# Interface Substitutions in a Minibinder Against SecA

The target was the preprotein translocase subunit SecA from Xanthomonadaceae.

Target sequence: MDAISLEDLALLDVLHRIDQGIELVHGDGVIRQRMVESGLIEDDADGLRLTTAGIELCKSLQHRVAADAQAEKILQQRAVAEADANGAQAAAASG

Starting minibinder: SSRLEELVEIYVRGLVVAARLGKKVDEELFRRAARQVAEKAGEPSPEGVEEAYRMLVERYRAAQ

Here is the predicted structure of the unmutated complex.
Amino acid sequence: MDAISLEDLALLDVLHRIDQGIELVHGDGVIRQRMVESGLIEDDADGLRLTTAGIELCKSLQHRVAADAQAEKILQQRAVAEADANGAQAAAASG
Amino acid sequence: SSRLEELVEIYVRGLVVAARLGKKVDEELFRRAARQVAEKAGEPSPEGVEEAYRMLVERYRAAQ
């Protein structure tokens, strides 16, 4: 599974804010236009909302964030276990 | 450029989210982000990367 990028995290933040009805800080057309063109959001008289694709992407990104966090935790646990084993082995060898 | 500023804003948002998620936001991450921003802004030179880096650090600190 690929590591989640900073752009993906930014996209997740924007999707999440729209889903919760929080106004975007940026009135900038770049992010908004890209999301409209990609079919992730709709902009109508009532404001911005997620499309079905936008909702699915938001959930997928949240899942990737959680999976990435779990993978990092497992790697940290393995590194600690390996360091403990190496230290114990080194102590036994010297002792 | 206004393109550089837009990209910096996007990447700062990503960095803030990464920090909230408990990821290590360190010098290596800032440098990696700076290279990506500079490349996407069309200024991949060492000077462009350094400018992107300064902007990212400054605006990240301001967003804290």

None of these binders was made or tested, and all structures and effects on binding were computed rather than measured.

## The central face of helix 1

The first mutant combined I to Y at position 10 with Y to K at position 11, and was predicted to destabilize binding. Y10 kept the isoleucine's contact with target I31, reached E7 and A10, and hydrogen-bonded to the backbone of target E7 and L11. K11 still met target L6 but traded packing against E7 for a salt bridge. The new polar contacts may not have repaid the loss of the ring at position 11. The starting sequence remained the working design.

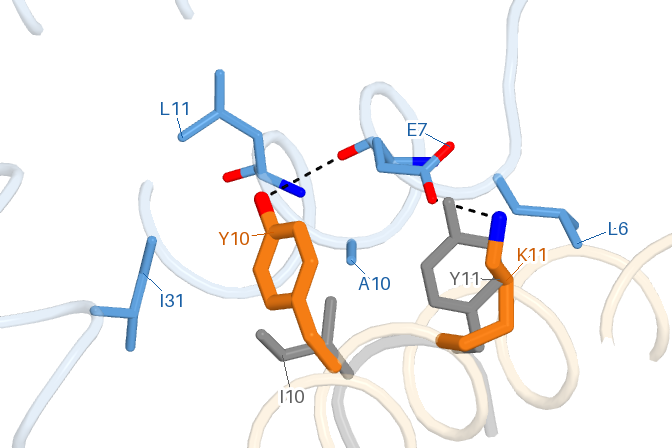
I to Y at position 10 and Y to K at position 11, with old side chains gray, new ones orange, and target L6, E7, A10, L11 and I31 blue. Throughout, dashed lines are the polar contacts of just the one model drawn; the text counts only contacts that most of the models share.

Benchmarked against the working design, a mutant with V to A at position 12 and R to K at position 13 ranked higher for predicted binding. Position 12 made no lasting target contact in either form. K13 preserved the arginine's contacts with target A10, D13 and V14, added packing against D28 and I31, and formed salt bridges to both D13 and D28 instead of D13 alone. Binder I10 also reached target E7. The slimmer lysine probably fitted better between the aspartates, although it was not tested alone. Both swaps were carried forward.

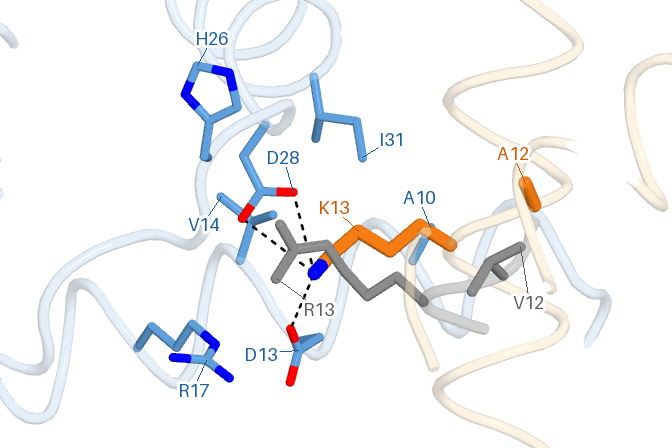
R to K at position 13 and V to A at position 12, with target A10, D13, V14, D28 and I31.

With Y to F at position 11 and E to L at position 51, the binder was expected to bind much like the working design. F11 lay against target L6 and E7 as tyrosine had, suggesting that the hydroxyl was dispensable. Position 51, in helix 3, stayed off the interface, while binder K40 gained packing against target E7. Neither swap was kept.

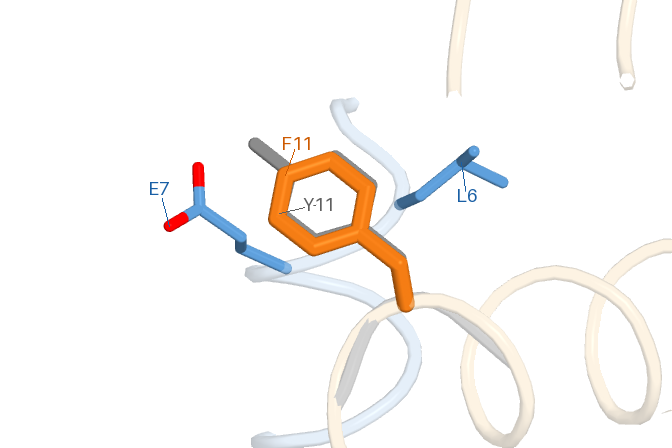
Y to F at position 11, beside target L6 and E7.

The effect of E to R at position 6, G to L at position 14, L to V at position 15 and V to M at position 17 was to weaken predicted binding greatly. No reliable bound arrangement emerged. G14 had sat lightly against target L6, L9 and A10, so leucine may have lacked room, but the swaps also altered residues touching target V30, L6, L9 and D13.

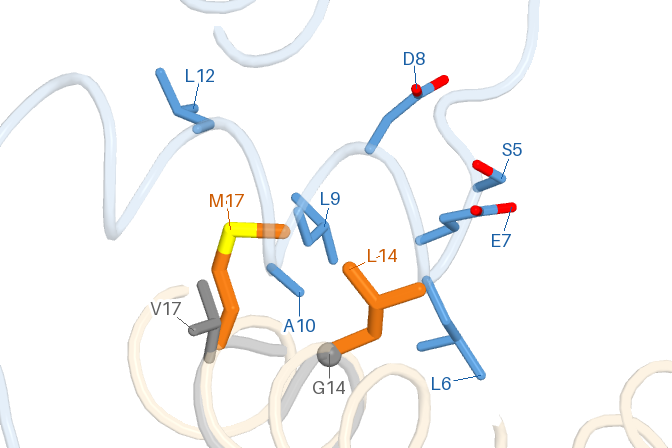
G to L at position 14 and V to M at position 17, overlaid on the earlier design's pose near target L6, L9 and A10.

A mutant with I to Y at position 10, K to N at position 13, L to V at position 15 and A to W at position 33 was severely impaired in predicted binding, and could not be placed with confidence. Asparagine lacked the charge that had paired K13 with target D13 and D28, and tryptophan may have crowded target L6, which A33 had only grazed.

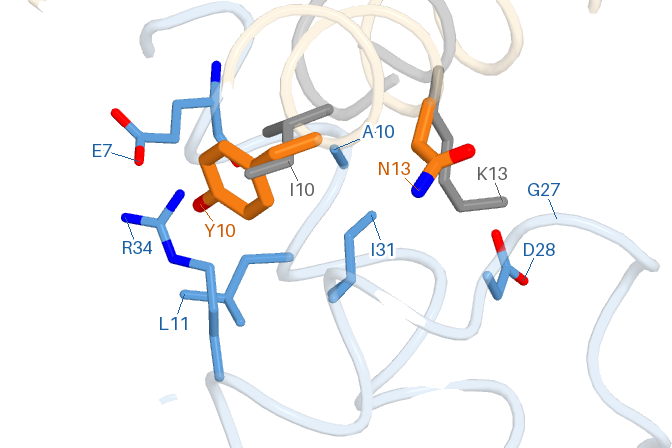
I to Y at position 10 and K to N at position 13, superimposed on the earlier pose with target E7, A10, D28 and I31.

With E to A at position 6 and K to R at position 13, the modelled complex seemed more loosely bound. A6 only brushed target V30, where glutamate had packed. R13 bridged both target aspartates but lost the packing against D28 and I31, again suggesting that shape mattered alongside charge. Salt bridges from binder R20 to target D13 and from binder K23 to target E72 also disappeared.

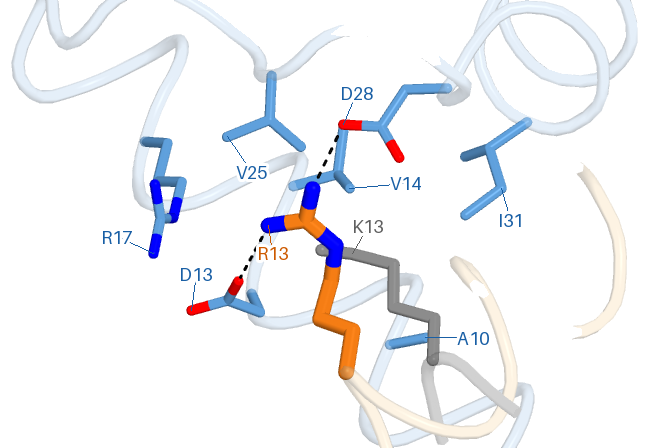
K to R at position 13, among target A10, D13, V14, D28 and I31.

## The flanks of helix 1, the loop and helix 2

The next mutant carried E to D at position 6, Y to D at position 11, and K to E at positions 23 and 40. It was predicted to destabilize binding strongly and yielded no dependable pose. K23 had paired with target D68 and E72, and K40 with target E7, which Y11 also touched. Placing acids opposite these acids probably replaced attraction with repulsion.

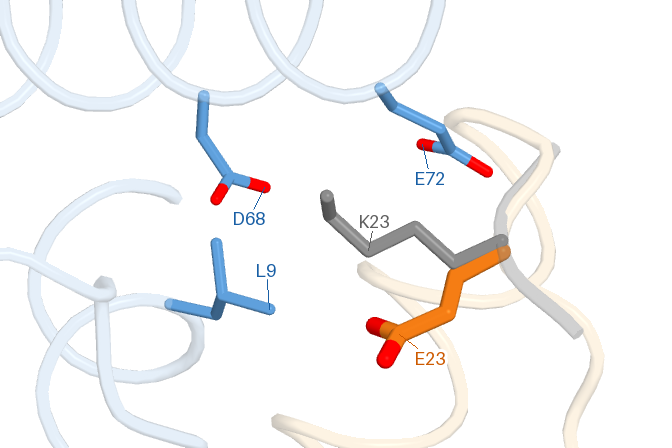
K to E at position 23, laid onto the earlier pose with target L9, D68 and E72.

Against the working design, L to F at position 7 with V to R at position 17 ranked far lower for predicted binding. Position 7 skimmed target R34 in both forms. The new arginine kept valine's contact with target L9 and formed a salt bridge to D13, but binder R20 lost its own bridge to D13, and K13 stopped packing against target D28. The added charge may have competed for an aspartate that already had partners.

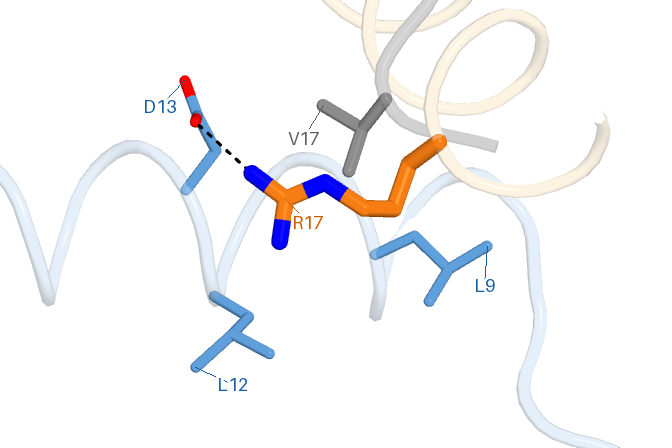
V to R at position 17, beside target L9, L12 and D13.

Swapping K to A at position 13, G to M at position 14, V to I at position 17 and L to N at position 21 produced a much weaker predicted binder. Its placement was too uncertain for new contacts to be read. Losing the lysine's bridges to target D13 and D28 and adding bulk at the glycine were both plausible causes.

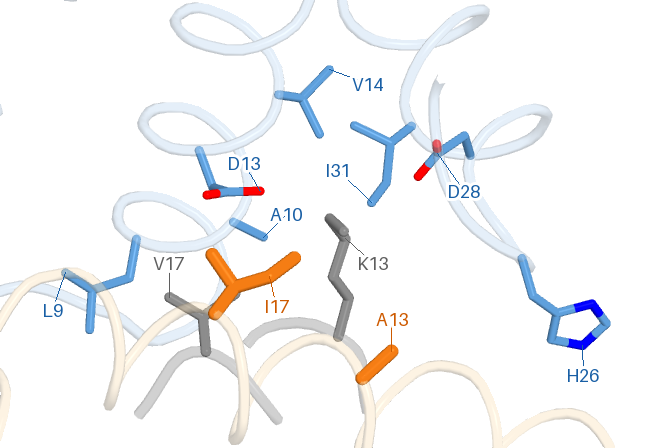
K to A at position 13 and V to I at position 17, with target L9, A10, D13 and D28.

Together, R to P at position 3, Y to F at position 11, L to R at position 29 and Q to E at position 36 strengthened predicted binding. In helix 2, R29 rested against target L6, which leucine had scarcely reached, and elsewhere binder E6 gained a salt bridge to target R34. F11 retained the contacts with target L6 and E7, while positions 3 and 36 had no persistent partner. The new contacts may explain the gain, but no single swap could be credited. All four entered the working design.

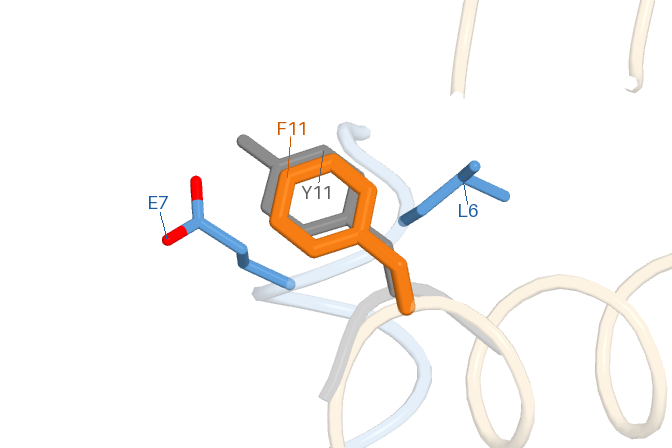
Y to F at position 11, shown with target L6 and E7.

## Packing along helices 1 and 2

The mutant with I to L at position 10 and R to F at position 32 was greatly impaired in predicted binding. L10 kept target E7 and I31 and gained A10, but gave up V30 and R34. The bridge from binder E6 to target R34 vanished, as did the packing of K13 against target D28. Since position 32 never engaged the target steadily, the altered branching at position 10 seemed the likelier cause.

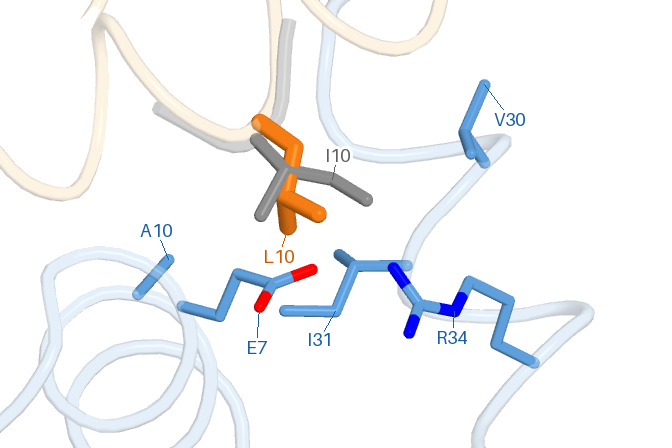
I to L at position 10, among target E7, A10, V30, I31 and R34.

With V to I at position 17, L to I at position 21, R to H at position 29 and R to L at position 32, the computed complex seemed less tightly bound. I17 matched valine's contacts with target L9 and D13, and position 32 remained uninvolved. However, I21 lost target V65 and H29 lost target L6, so thinner packing at the edges probably contributed.

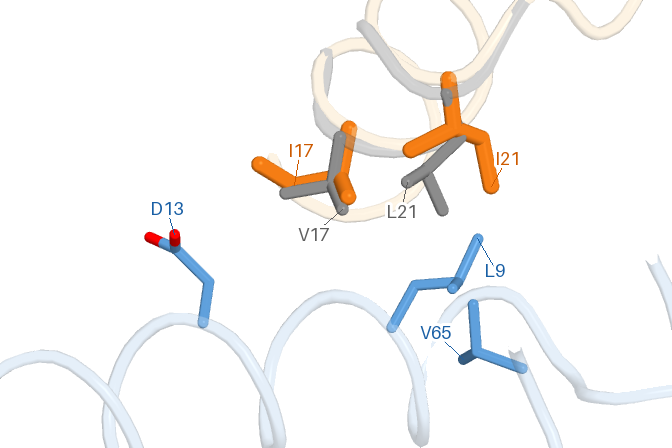
V to I at position 17 and L to I at position 21, near target L9, D13 and V65.

Another mutant joined E to Q at position 6, E to R at position 9, K to S at position 13 and L to N at position 15. The prediction was a large destabilization of binding, with no trustworthy bound structure. These swaps removed the charges paired with target R34 and, through K13, with D13 and D28, and made a contact with target L6 polar. Their separate costs could not be resolved.

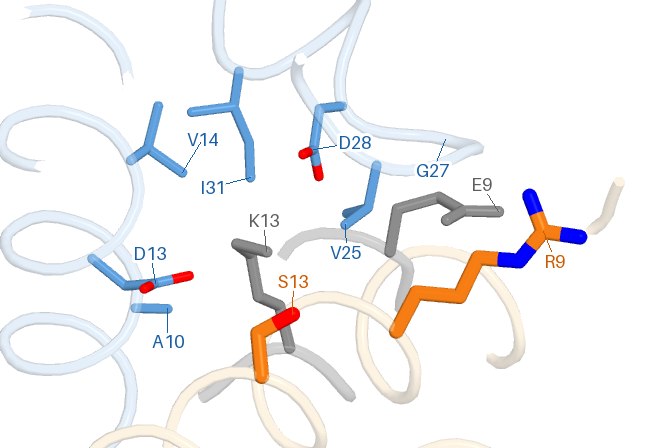
K to S at position 13 and E to R at position 9, with target D13, V25, G27 and D28.

Compared with the working design, L to K at position 7 with F to M at position 11 ranked lower for predicted binding. K7 lost leucine's faint contacts with target E7 and R34, while M11 met target L6 and E7 as phenylalanine had. A flat ring may suit that surface better, but the contacts did not clearly explain the decline.

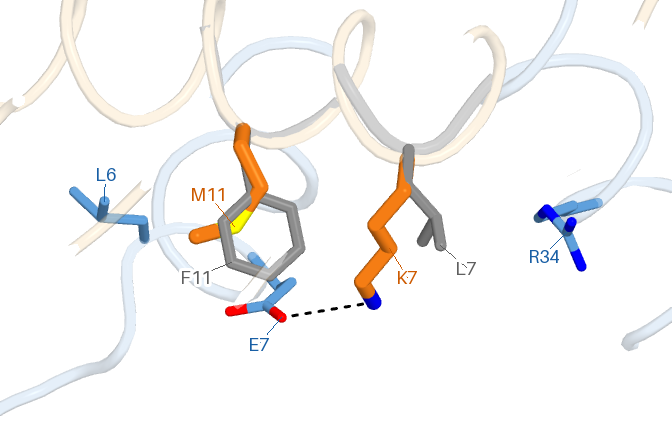
F to M at position 11 and L to K at position 7, beside target L6, E7 and R34.

After swaps of G to Y at position 14 and A to I at position 33, the binder ended up far weaker in the prediction and had no well-defined position on the target. Both small residues had lain near target L6, with G14 also near L9 and A10. Larger side chains probably prevented the helices from approaching closely.

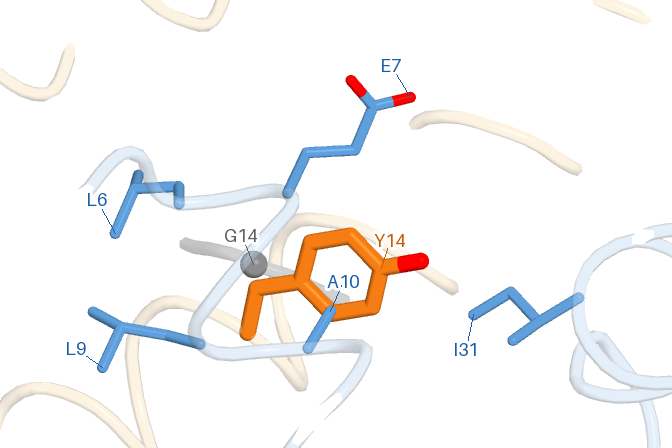
G to Y at position 14, with target L6, E7, L9, A10 and I31.

## The region of position 13 and the surrounding surface

The effect of I to L at position 10 and K to Q at position 13 was a sharp weakening of predicted binding. L10 again lost target V30 and R34, and binder E6 again lost its salt bridge. Q13 touched target A10 and hydrogen-bonded to D13, apparently a poor substitute for the lysine's ionic pairing and broader packing.

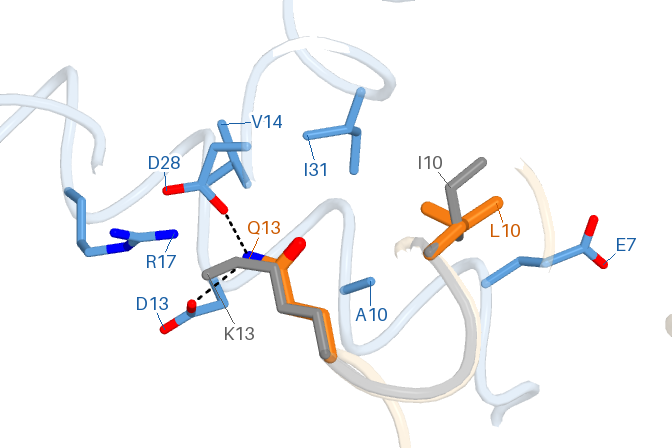
K to Q at position 13 and I to L at position 10, among target E7, A10, D13, D28 and I31.

A mutant with K to L at position 13 and A to G at position 18 was impaired in predicted binding. L13 retained only target A10, and G18 lost alanine's slight contact with target L6. Removing the lysine's charge from beside target R17 seemingly did not compensate for the lost salt bridges.

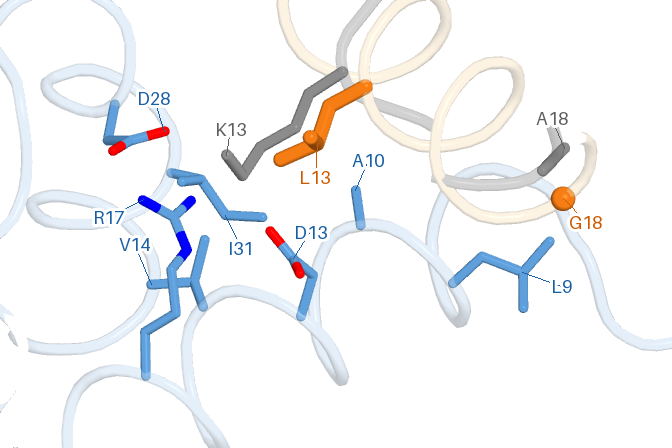
K to L at position 13 and A to G at position 18, with target L9, A10, D13, R17 and D28.

With A to S at position 19, E to R at position 27, E to S at position 39 and Y to F at position 60, the modelled complex seemed about as tightly bound as before. None of these positions held a sustained target contact before or after, which probably explained the tolerance. The swaps were not adopted.

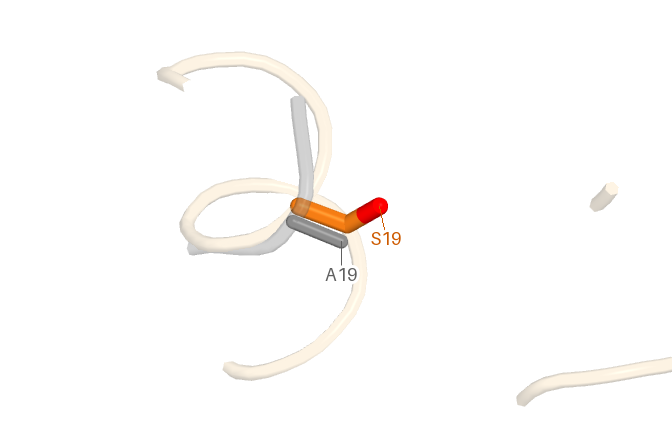
A to S at position 19, with no target residue near enough to be drawn.

## The interface as a whole

The best design ranked far above the start for predicted binding and had a confidently modelled interface. It differed from the starting binder by carrying P3, F11, A12, K13, R29 and E36.

Final sequence: SSPLEELVEIFAKGLVVAARLGKKVDEERFRRAAREVAEKAGEPSPEGVEEAYRMLVERYRAAQ

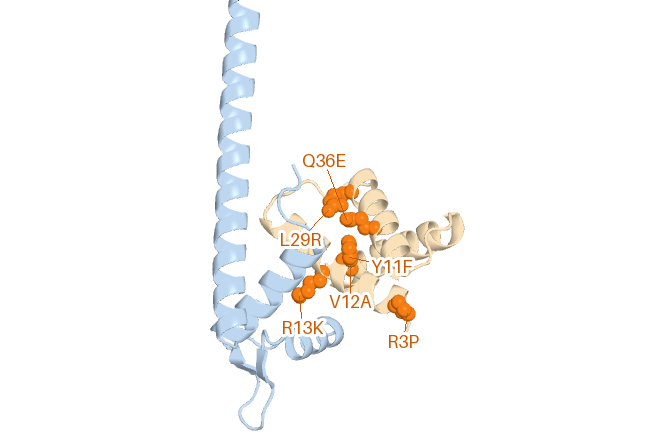
The whole final complex, with the target pale blue, the binder pale orange and side chains that differ from the start as orange spheres.

The predictions favored an interface carried by binder helix 1, although every preference was inferred from combined swaps. Position 13 was best served by lysine, which bridged target D13 and D28 while packing against A10, V14 and I31. Position 10 favored isoleucine, reaching target V30, I31 and R34, and position 11 favored an aromatic ring, tyrosine or phenylalanine, over target L6 and E7. Nonpolar L15, V17 and L21 on the binder covered target L6, L9 and V65, with R29 adding to the packing at L6. Around this center, binder E6 paired with target R34, K23 with target D68 and E72, and K40 with target E7.

The predictions disfavored mutants that enlarged binder G14 or A33, replaced K13, put leucine or tyrosine at position 10, introduced arginine at position 17, or set acidic side chains against the target's acids. An added salt bridge or hydrogen bond was not enough in itself, and the favored designs gained their contacts while keeping the central packing intact.